Target, the TIGR04076 family protein from Candidatus Bathyarchaeota archaeon (possibly one domain of it): MPEALSAYSSMQRIFYSKAVKEQRLKEFEGMVDLKSCKLVGKVVKVQGECVAGHYVGEEFDFTLFSEDRDKIHRTPQVCGFLYNVLFPYVVTLQFGGSFPWEKDKNKFTAGCPDNYKVIVEIRRVEE
Starting binder, a 70-residue minibinder: SRRELLEEAFEIYEELLELARRLMDLQREIMRRGRSGATDEEVEEEDRIIRAMIRAIRELWRLIRRIRRQ

Modelled complex:
């Protein structure tokens, strides 16, 4: 790319970054003022044999923290390999984030690392 | 002030989301390779990211509770 074009792009990012950050701060403040959300996981598909024994319709509480506890909640009923893959998505949902590829901004669907044998849907729900 | 607490929490929130993105990218690369599994370096990096995320979550939650009490 031409050097002049690169410098122009950097200036645009500076302006855009300030406006975007202020908008995100306002959105973050709105999230902080809402009550804590609950995260509910559901096994929506099992394709093949799951060694951990997960089954379609099985539900889990993925809520990381709540007003009445000082410690982070874990979801010990979930296969450890599956939970490890899910963790960054659970964190993102818990703190009000969303995923640009998901049409429903309150959910995420992911598969387990064993060839996607277990598919879980995790949803943010209001308490 | 409330604004100062909000800005501090927001910075941790932004860092937490970046750590989550880095972890998701790393995990996707490991899974793409299938049965090869993670290298020693990838296991160490995964561990560093997870520990940083846990620290960030604790601090963020502490700040959010303080903000809500005001």
């Amino acid at each position: 790319m031409p050097e002049a074009l690169s410098a122009y792009s950097s200036m645009q990012r500076i302006f855009y970054s300030k406006a975007v950050k202020e908008q995100r701060l306002k959105e973050f403040e709105g999230m902080v003022d809402l009550k804590s959300c609950k995260l509910v996981g559901k096994v929506v598909k099992v394709q093949g044999e799951c060694v951990a024994g997960h089954y379609v319709g099985e539900e889990f509480d993925f809520t990381l923290f709540s007003e009445d506890r000082d410690k982070i909640h874990r979801t010990p009923q979930v296969c450890g390999f599956l939970y490890n893959v899910l963790f960054p998505y659970v964190v993102t949902l818990q703190f009000g984030g969303s995923f640009p590829w998901e049409k429903d901004k309150n959910k995420f669907t992911a598969g387990c690392p064993d060839n996607y044998k277990v598919i879980v849907e995790i949803r943010r729900v209001e308490e | 002030s409330r604004r100062e607490l909000l800005e501090e929490a927001f910075e941790i929130y932004e860092e937490l989301l970046e750590l989550a993105r880095r972890l998701m990218d790393l995990q996707r690369e490991i899974m793409r390779r299938g049965r090869s599994g993670a290298t020693d370096e990838e296991v160490e990096e995964e561990d560093r990211i997870i520990r940083a995320m846990i620290r960030a979550i604790r601090e963020l939650w502490r700040l959010i509770r303080r903000i809500r009490r005001q």

The binder was two helices joined by a short loop, and both helices lay against the target. The middle of the site was greasy, with target residues F28, F87, P88, V91 and F95 facing binder residues such as F10, Y13, L16, M53 and L60. Charged target residues sat around it: R24, E29 and D33 near the start of helix 1, and E67 and D70 near helix 2. Target loops carrying V85, N84 and P113 met the far end of helix 1. Structures and outcomes alike were computed, not measured, so "stronger" and "weaker" below are predictions. Each design was compared with the baseline, meaning the best design so far.

The first design carried M24->I, in helix 1. With it, the complex was predicted to be about as stable as before, and the baseline stayed as it was. M24 packed on the target's P88 and Y89, and I24 packed on the same two. Swapping one greasy side chain for another probably changed little here.

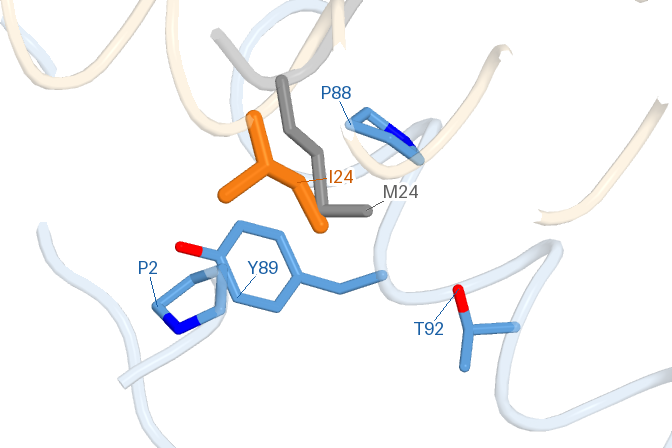
M24->I beside target residues P88 and Y89, with the old side chain in gray, the new one in orange and the target in blue. The close-ups each come from a single predicted structure, whose polar contacts are dashed; only those that persist from model to model count as bonds in the text.

Next came Q27->N/I54->W. Modelled in complex with the target, this design was seemingly a far stronger binder, and it became the baseline. In helix 1, N27 kept the side-chain H-bond that Q27 had made to the backbone of the target's N84. In helix 2, I54 had no steady contact, whereas W54 packed on L64, I72, R74, Y83 and F87. The large aromatic side chain is the likelier source of the gain, though the two mutations were not tested apart.

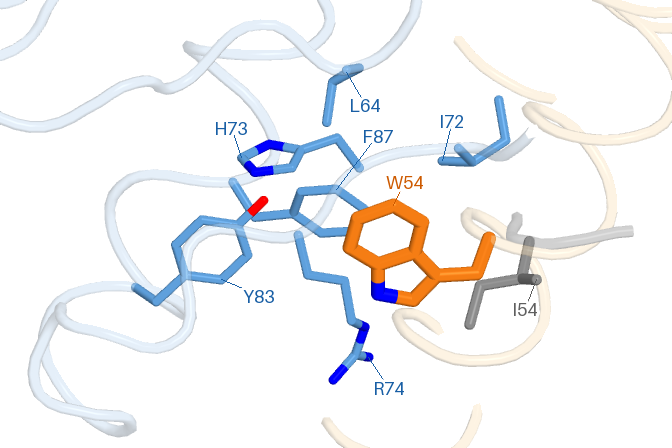
I54->W among target residues L64, I72, R74, Y83 and F87.

The next design combined F10->M in helix 1 with R65->A in helix 2. The pair was predicted to weaken binding to the target, so the baseline was kept. F10 had packed on the target's K21, R24, L25 and F28; M10 lost K21 and kept the rest. R65 had made only a marginal contact with D70, and A65 made none. Losing the aromatic ring at 10 may have mattered, but the design doesn't separate the two.

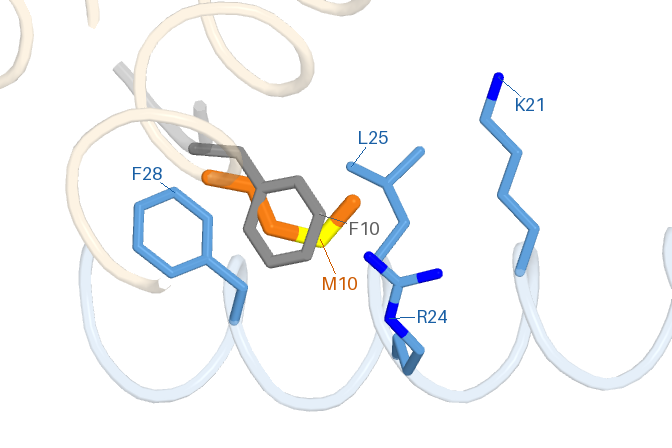
F10->M beside target residues K21, R24, L25 and F28.

M31->H/R68->N changed the far end of helix 1 and the tail of helix 2. With both in the binder, the complex was predicted to be much less stable, and the baseline stood. M31 had packed on the target's V85, P113 and Y116, but H31 kept only P113. R68 had made H-bonds to the backbone of V32 and L34 and a salt bridge with E67; N68 kept only the V32 bond. Asparagine is shorter and uncharged, so it could not replace the salt bridge. Either loss could have hurt.

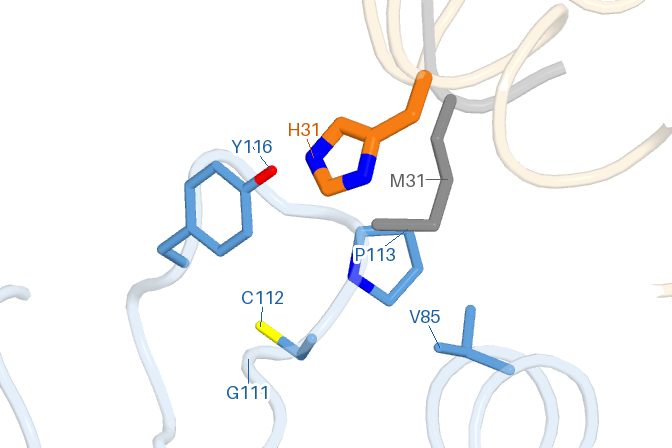
M31->H near target residues V85, P113 and Y116.

I50->K was a single mutation in helix 2. Modelled on the target, the design was seemingly a weaker binder and was not carried forward. I50 had packed on the target's N84 and F87. K50 still packed on F87 and gained an H-bond to N84, but that did not make up for the change. A likely reason is the cost of putting a charge against a greasy surface. The neighbouring W54 also lost its contact with Y83.

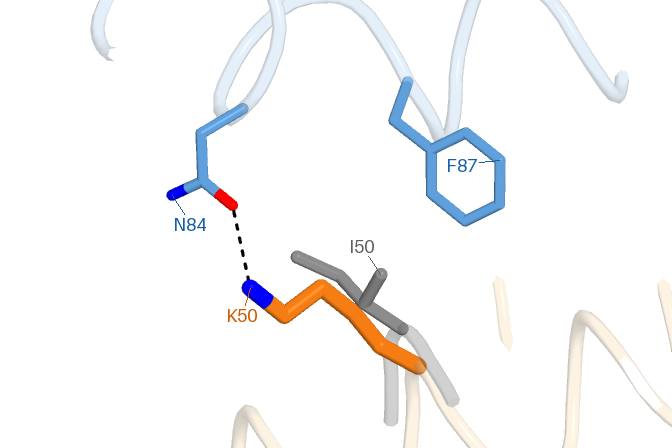
I50->K beside target residues N84 and F87.

Three helix 1 mutations came together in F10->Y/L23->F/R28->H. They were predicted to weaken binding, and the baseline was unchanged. Y10 kept R24, L25 and F28 but lost K21. F23 held P88 and added V85, while position 28 touched nothing before or after. Elsewhere, N27 lost its H-bond to the backbone of N84, and W54 lost L64. Those losses fit the outcome, but they can't be assigned to one mutation.

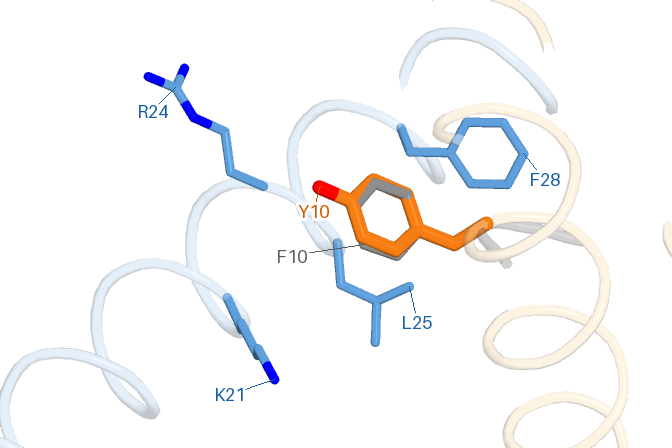
F10->Y beside target residues K21, R24, L25 and F28.

I57->L/L60->K/I64->V altered three greasy positions along helix 2. With all three, the complex was predicted to be much less stable, so the baseline remained. L57 packed on F65 and I72 as I57 had, swapping F87 for L64 and F95. V64 still packed on V32. K60 stayed against F28 and F95, where L60 had been, which placed a charged group among aromatic rings. That is the most suspect of the three changes, though it was not tested alone.

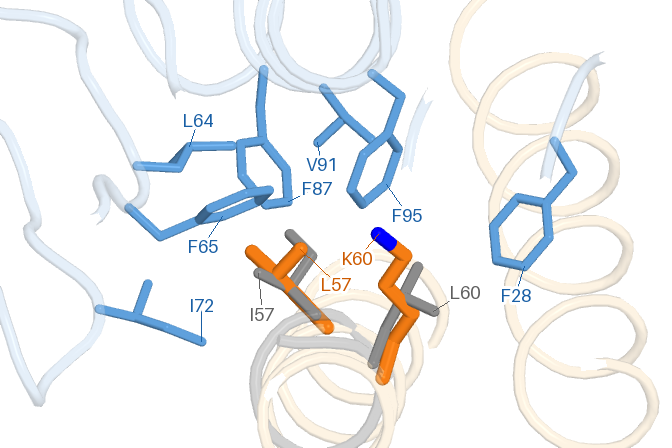
I57->L and L60->K among target residues F28, F65, I72, F87 and F95.

The next design carried F10->W/I67->Q. Modelled in complex, it was seemingly a far weaker binder, and it was dropped. W10 kept all four of F10's partners, K21, R24, L25 and F28. At the end of helix 2, I67 had packed on the target's V32, while Q67 hardly reached it. A polar side chain suits a greasy partner poorly, so Q67 may have contributed, but the contacts don't account for so large a drop.

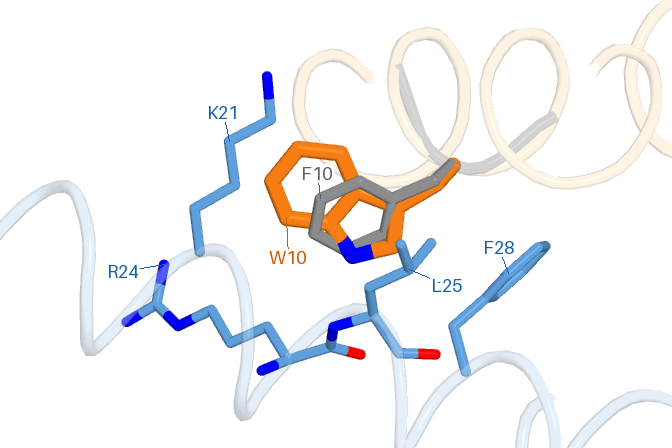
F10->W beside target residues K21, R24, L25 and F28.

Y13->T, alone in the middle of helix 1, was predicted to weaken binding greatly. The baseline was kept. Y13 had packed on the target's F28, M31 and F95; T13 lost M31 and kept the two phenylalanines. Threonine is much smaller and has no ring, so it probably filled this greasy spot poorly. W61, in helix 2, also lost its packing on E67.

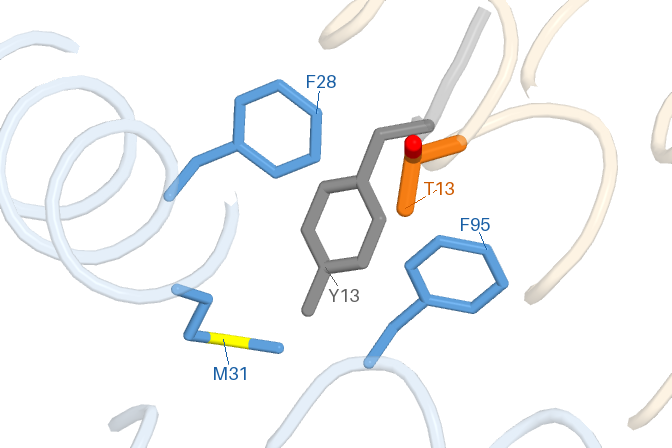
Y13->T near target residues F28, M31 and F95.

A20->I was another single mutation in helix 1. With it, the complex was predicted to be more stable, and this design became the baseline. A20 had packed on P88 alone, and I20 packed on both P88 and V91. The bigger greasy side chain probably covered more of the target's greasy surface. Two helix 2 residues gained contacts as well: E46 with N84, and I57 with V91.

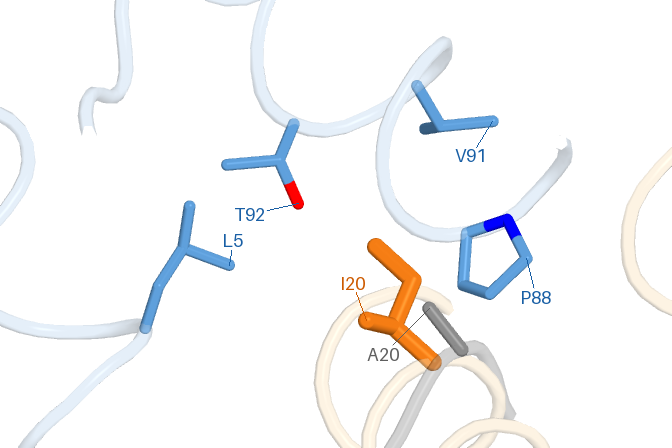
A20->I beside target residues P88 and V91.

Y13->W/E14->R changed two neighbours in helix 1. Modelled on the target, the design was seemingly no different as a binder, so the baseline stayed put. W13 packed on F28, M31 and F95, just as Y13 had, so one aromatic side chain seemingly stood in for another. E14 had only a marginal contact with the target's R24, and R14 had none, so there was little to lose there.

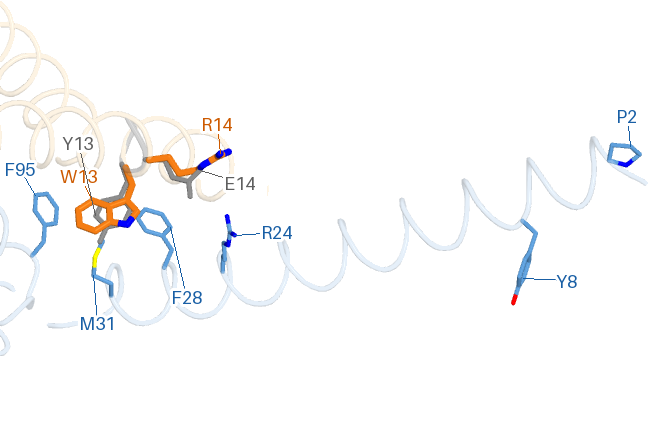
Y13->W and E14->R near target residues R24, F28, M31 and F95.

E14->M/L16->T also sat in helix 1. The two were predicted to weaken binding, and the baseline did not change. M14 packed on R24, more firmly than E14 had. L16 had packed on V91 and F95, which T16 scarcely reached. The smaller, more polar threonine is the likelier cause, although no design tested it alone.

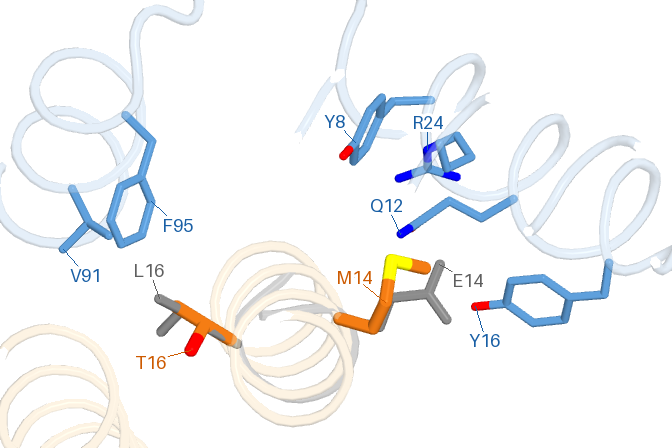
E14->M and L16->T near target residues R24, V91 and F95.

M24->F/R35->L/E46->Q touched helix 1, the loop and helix 2. With all three, the complex was predicted to be more stable, and the design became the baseline. F24 packed on P88 and Y89, as M24 had. R35 had made no steady contact, but L35 packed on F81, P113 and D114, and its backbone H-bonded with that of P113. Q46 still packed on N84 and added an H-bond to it. The new loop contacts are the largest visible change, but the credit can't be divided.

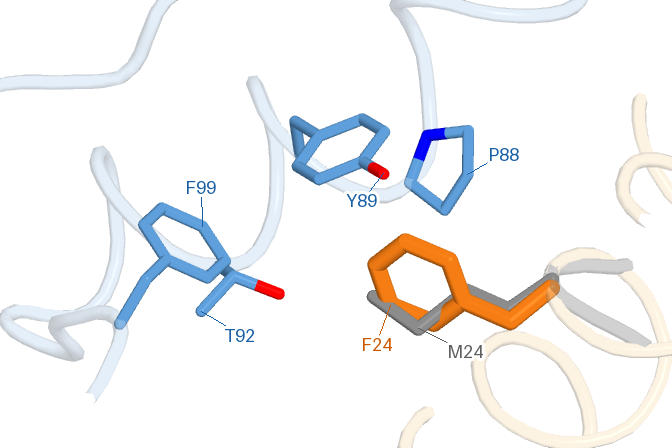
M24->F beside target residues P88 and Y89.

N27->M/R58->A/R68->K followed. Modelled in complex, this design was seemingly a weaker binder, and the baseline held. M27 kept its packing on V85 but could not make N27's side-chain H-bond to the backbone of N84. A58 mostly lost R58's packing on I72, though it also removed a positive charge close to the target's R74. K68 kept the bonds to V32 and L34 and the salt bridge with E67, but lost the H-bond to S36. The missing N84 bond is one plausible reason among several.

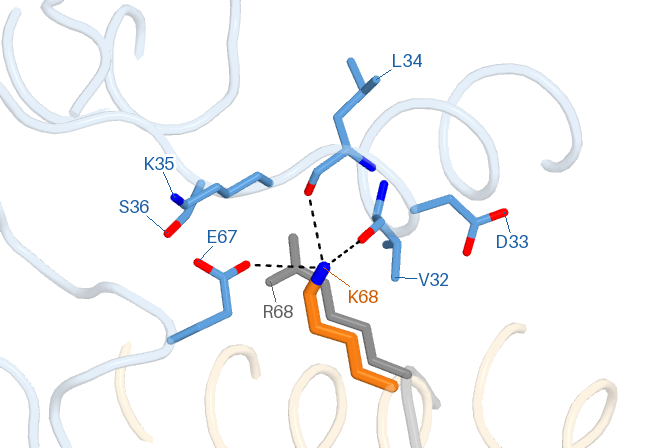
R68->K near target residues V32, L34, S36 and E67.

E7->W/R68->F paired the start of helix 1 with the tail of helix 2. It was predicted to weaken binding, so the baseline was retained. W7 packed on K21 and L25, where E7 had little contact. F68 packed on V32 and D33 but gave up R68's H-bonds to V32, L34 and S36 and its salt bridge with E67. Phenylalanine can't replace those polar contacts, which probably outweighed what W7 gained.

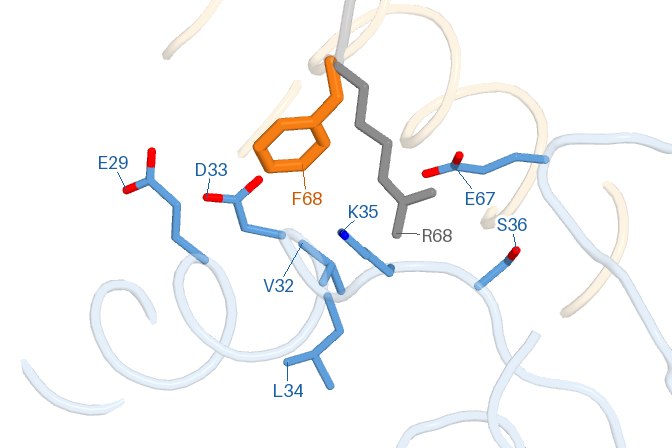
R68->F near target residues V32, D33, L34, S36 and E67.

F24->I/M31->A were both in helix 1. With them, the complex was predicted to be less stable, and the baseline was kept. I24 packed on P88 and Y89, as F24 had. M31 had packed on V85, C112, P113 and Y116, and A31 touched none of them. The short alanine is the likelier culprit, but the mutations were not separated.

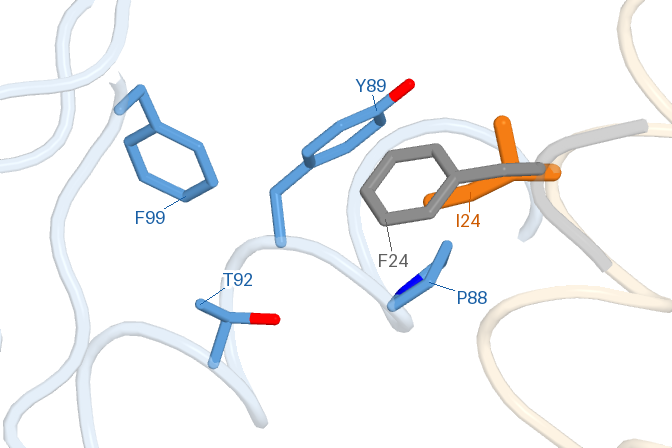
F24->I beside target residues P88 and Y89.

R65->K was a single mutation in helix 2. Modelled on the target, the design was seemingly about as good a binder as before, and the baseline stayed. R65 had made a salt bridge with D70, while K65 showed no steady contact. The positive charge remained, which may be enough, or this salt bridge at the edge may contribute little.

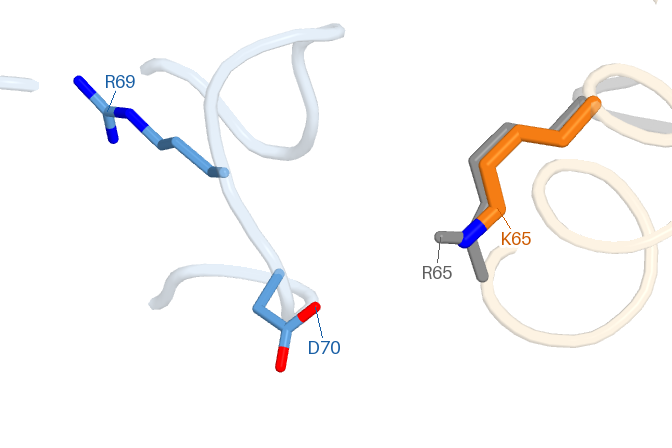
R65->K near target residue D70.

The best design overall was therefore the one that carried A20->I, M24->F, Q27->N, R35->L, E46->Q and I54->W. It was predicted to bind far better than the starting binder, with a confidently modelled interface.
Final binder: SRRELLEEAFEIYEELLELIRRLFDLNREIMRRGLSGATDEEVEEQDRIIRAMWRAIRELWRLIRRIRRQ

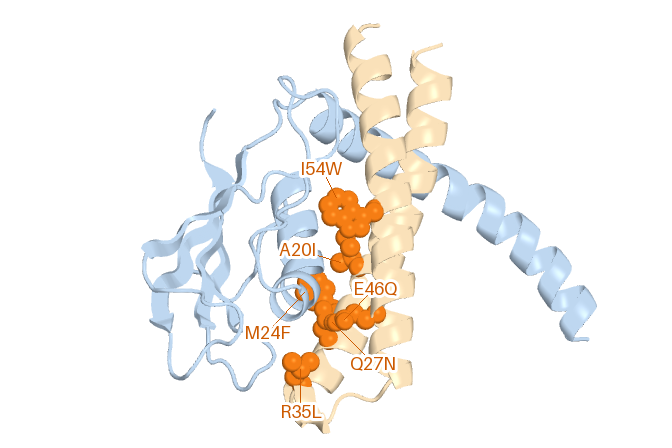
The whole final complex, with the target in pale blue, the binder in pale orange and the side chains that differ from the start as orange spheres.

The predictions favor a binder that covers this target's greasy centre with large, uncharged side chains. Position 13 wants an aromatic: tryptophan passed in place of tyrosine, and threonine alone cost a lot. Position 20 gains from isoleucine over alanine, and position 50 prefers isoleucine to lysine. Tryptophan at 54 and leucine at 35 came in with improved designs and made many new contacts, so both are worth keeping, though neither was tested alone. Position 24 accepts methionine or isoleucine about equally, and phenylalanine sits in the best design.

Other lessons are less certain because mutations came together. F10, L16, M31, L60 and I67 look best left greasy, and every replacement tried at 10 was in a weaker design. At 27, a side chain that can H-bond to the backbone of N84 seems useful. R68 looks worth keeping for its bonds to the V32–S36 loop and E67, since asparagine, lysine and phenylalanine all appeared in weaker designs. Positions 14 and 65 look more forgiving. Above all, the predictions advise against placing charge in the greasy centre or shrinking the side chains that fill it.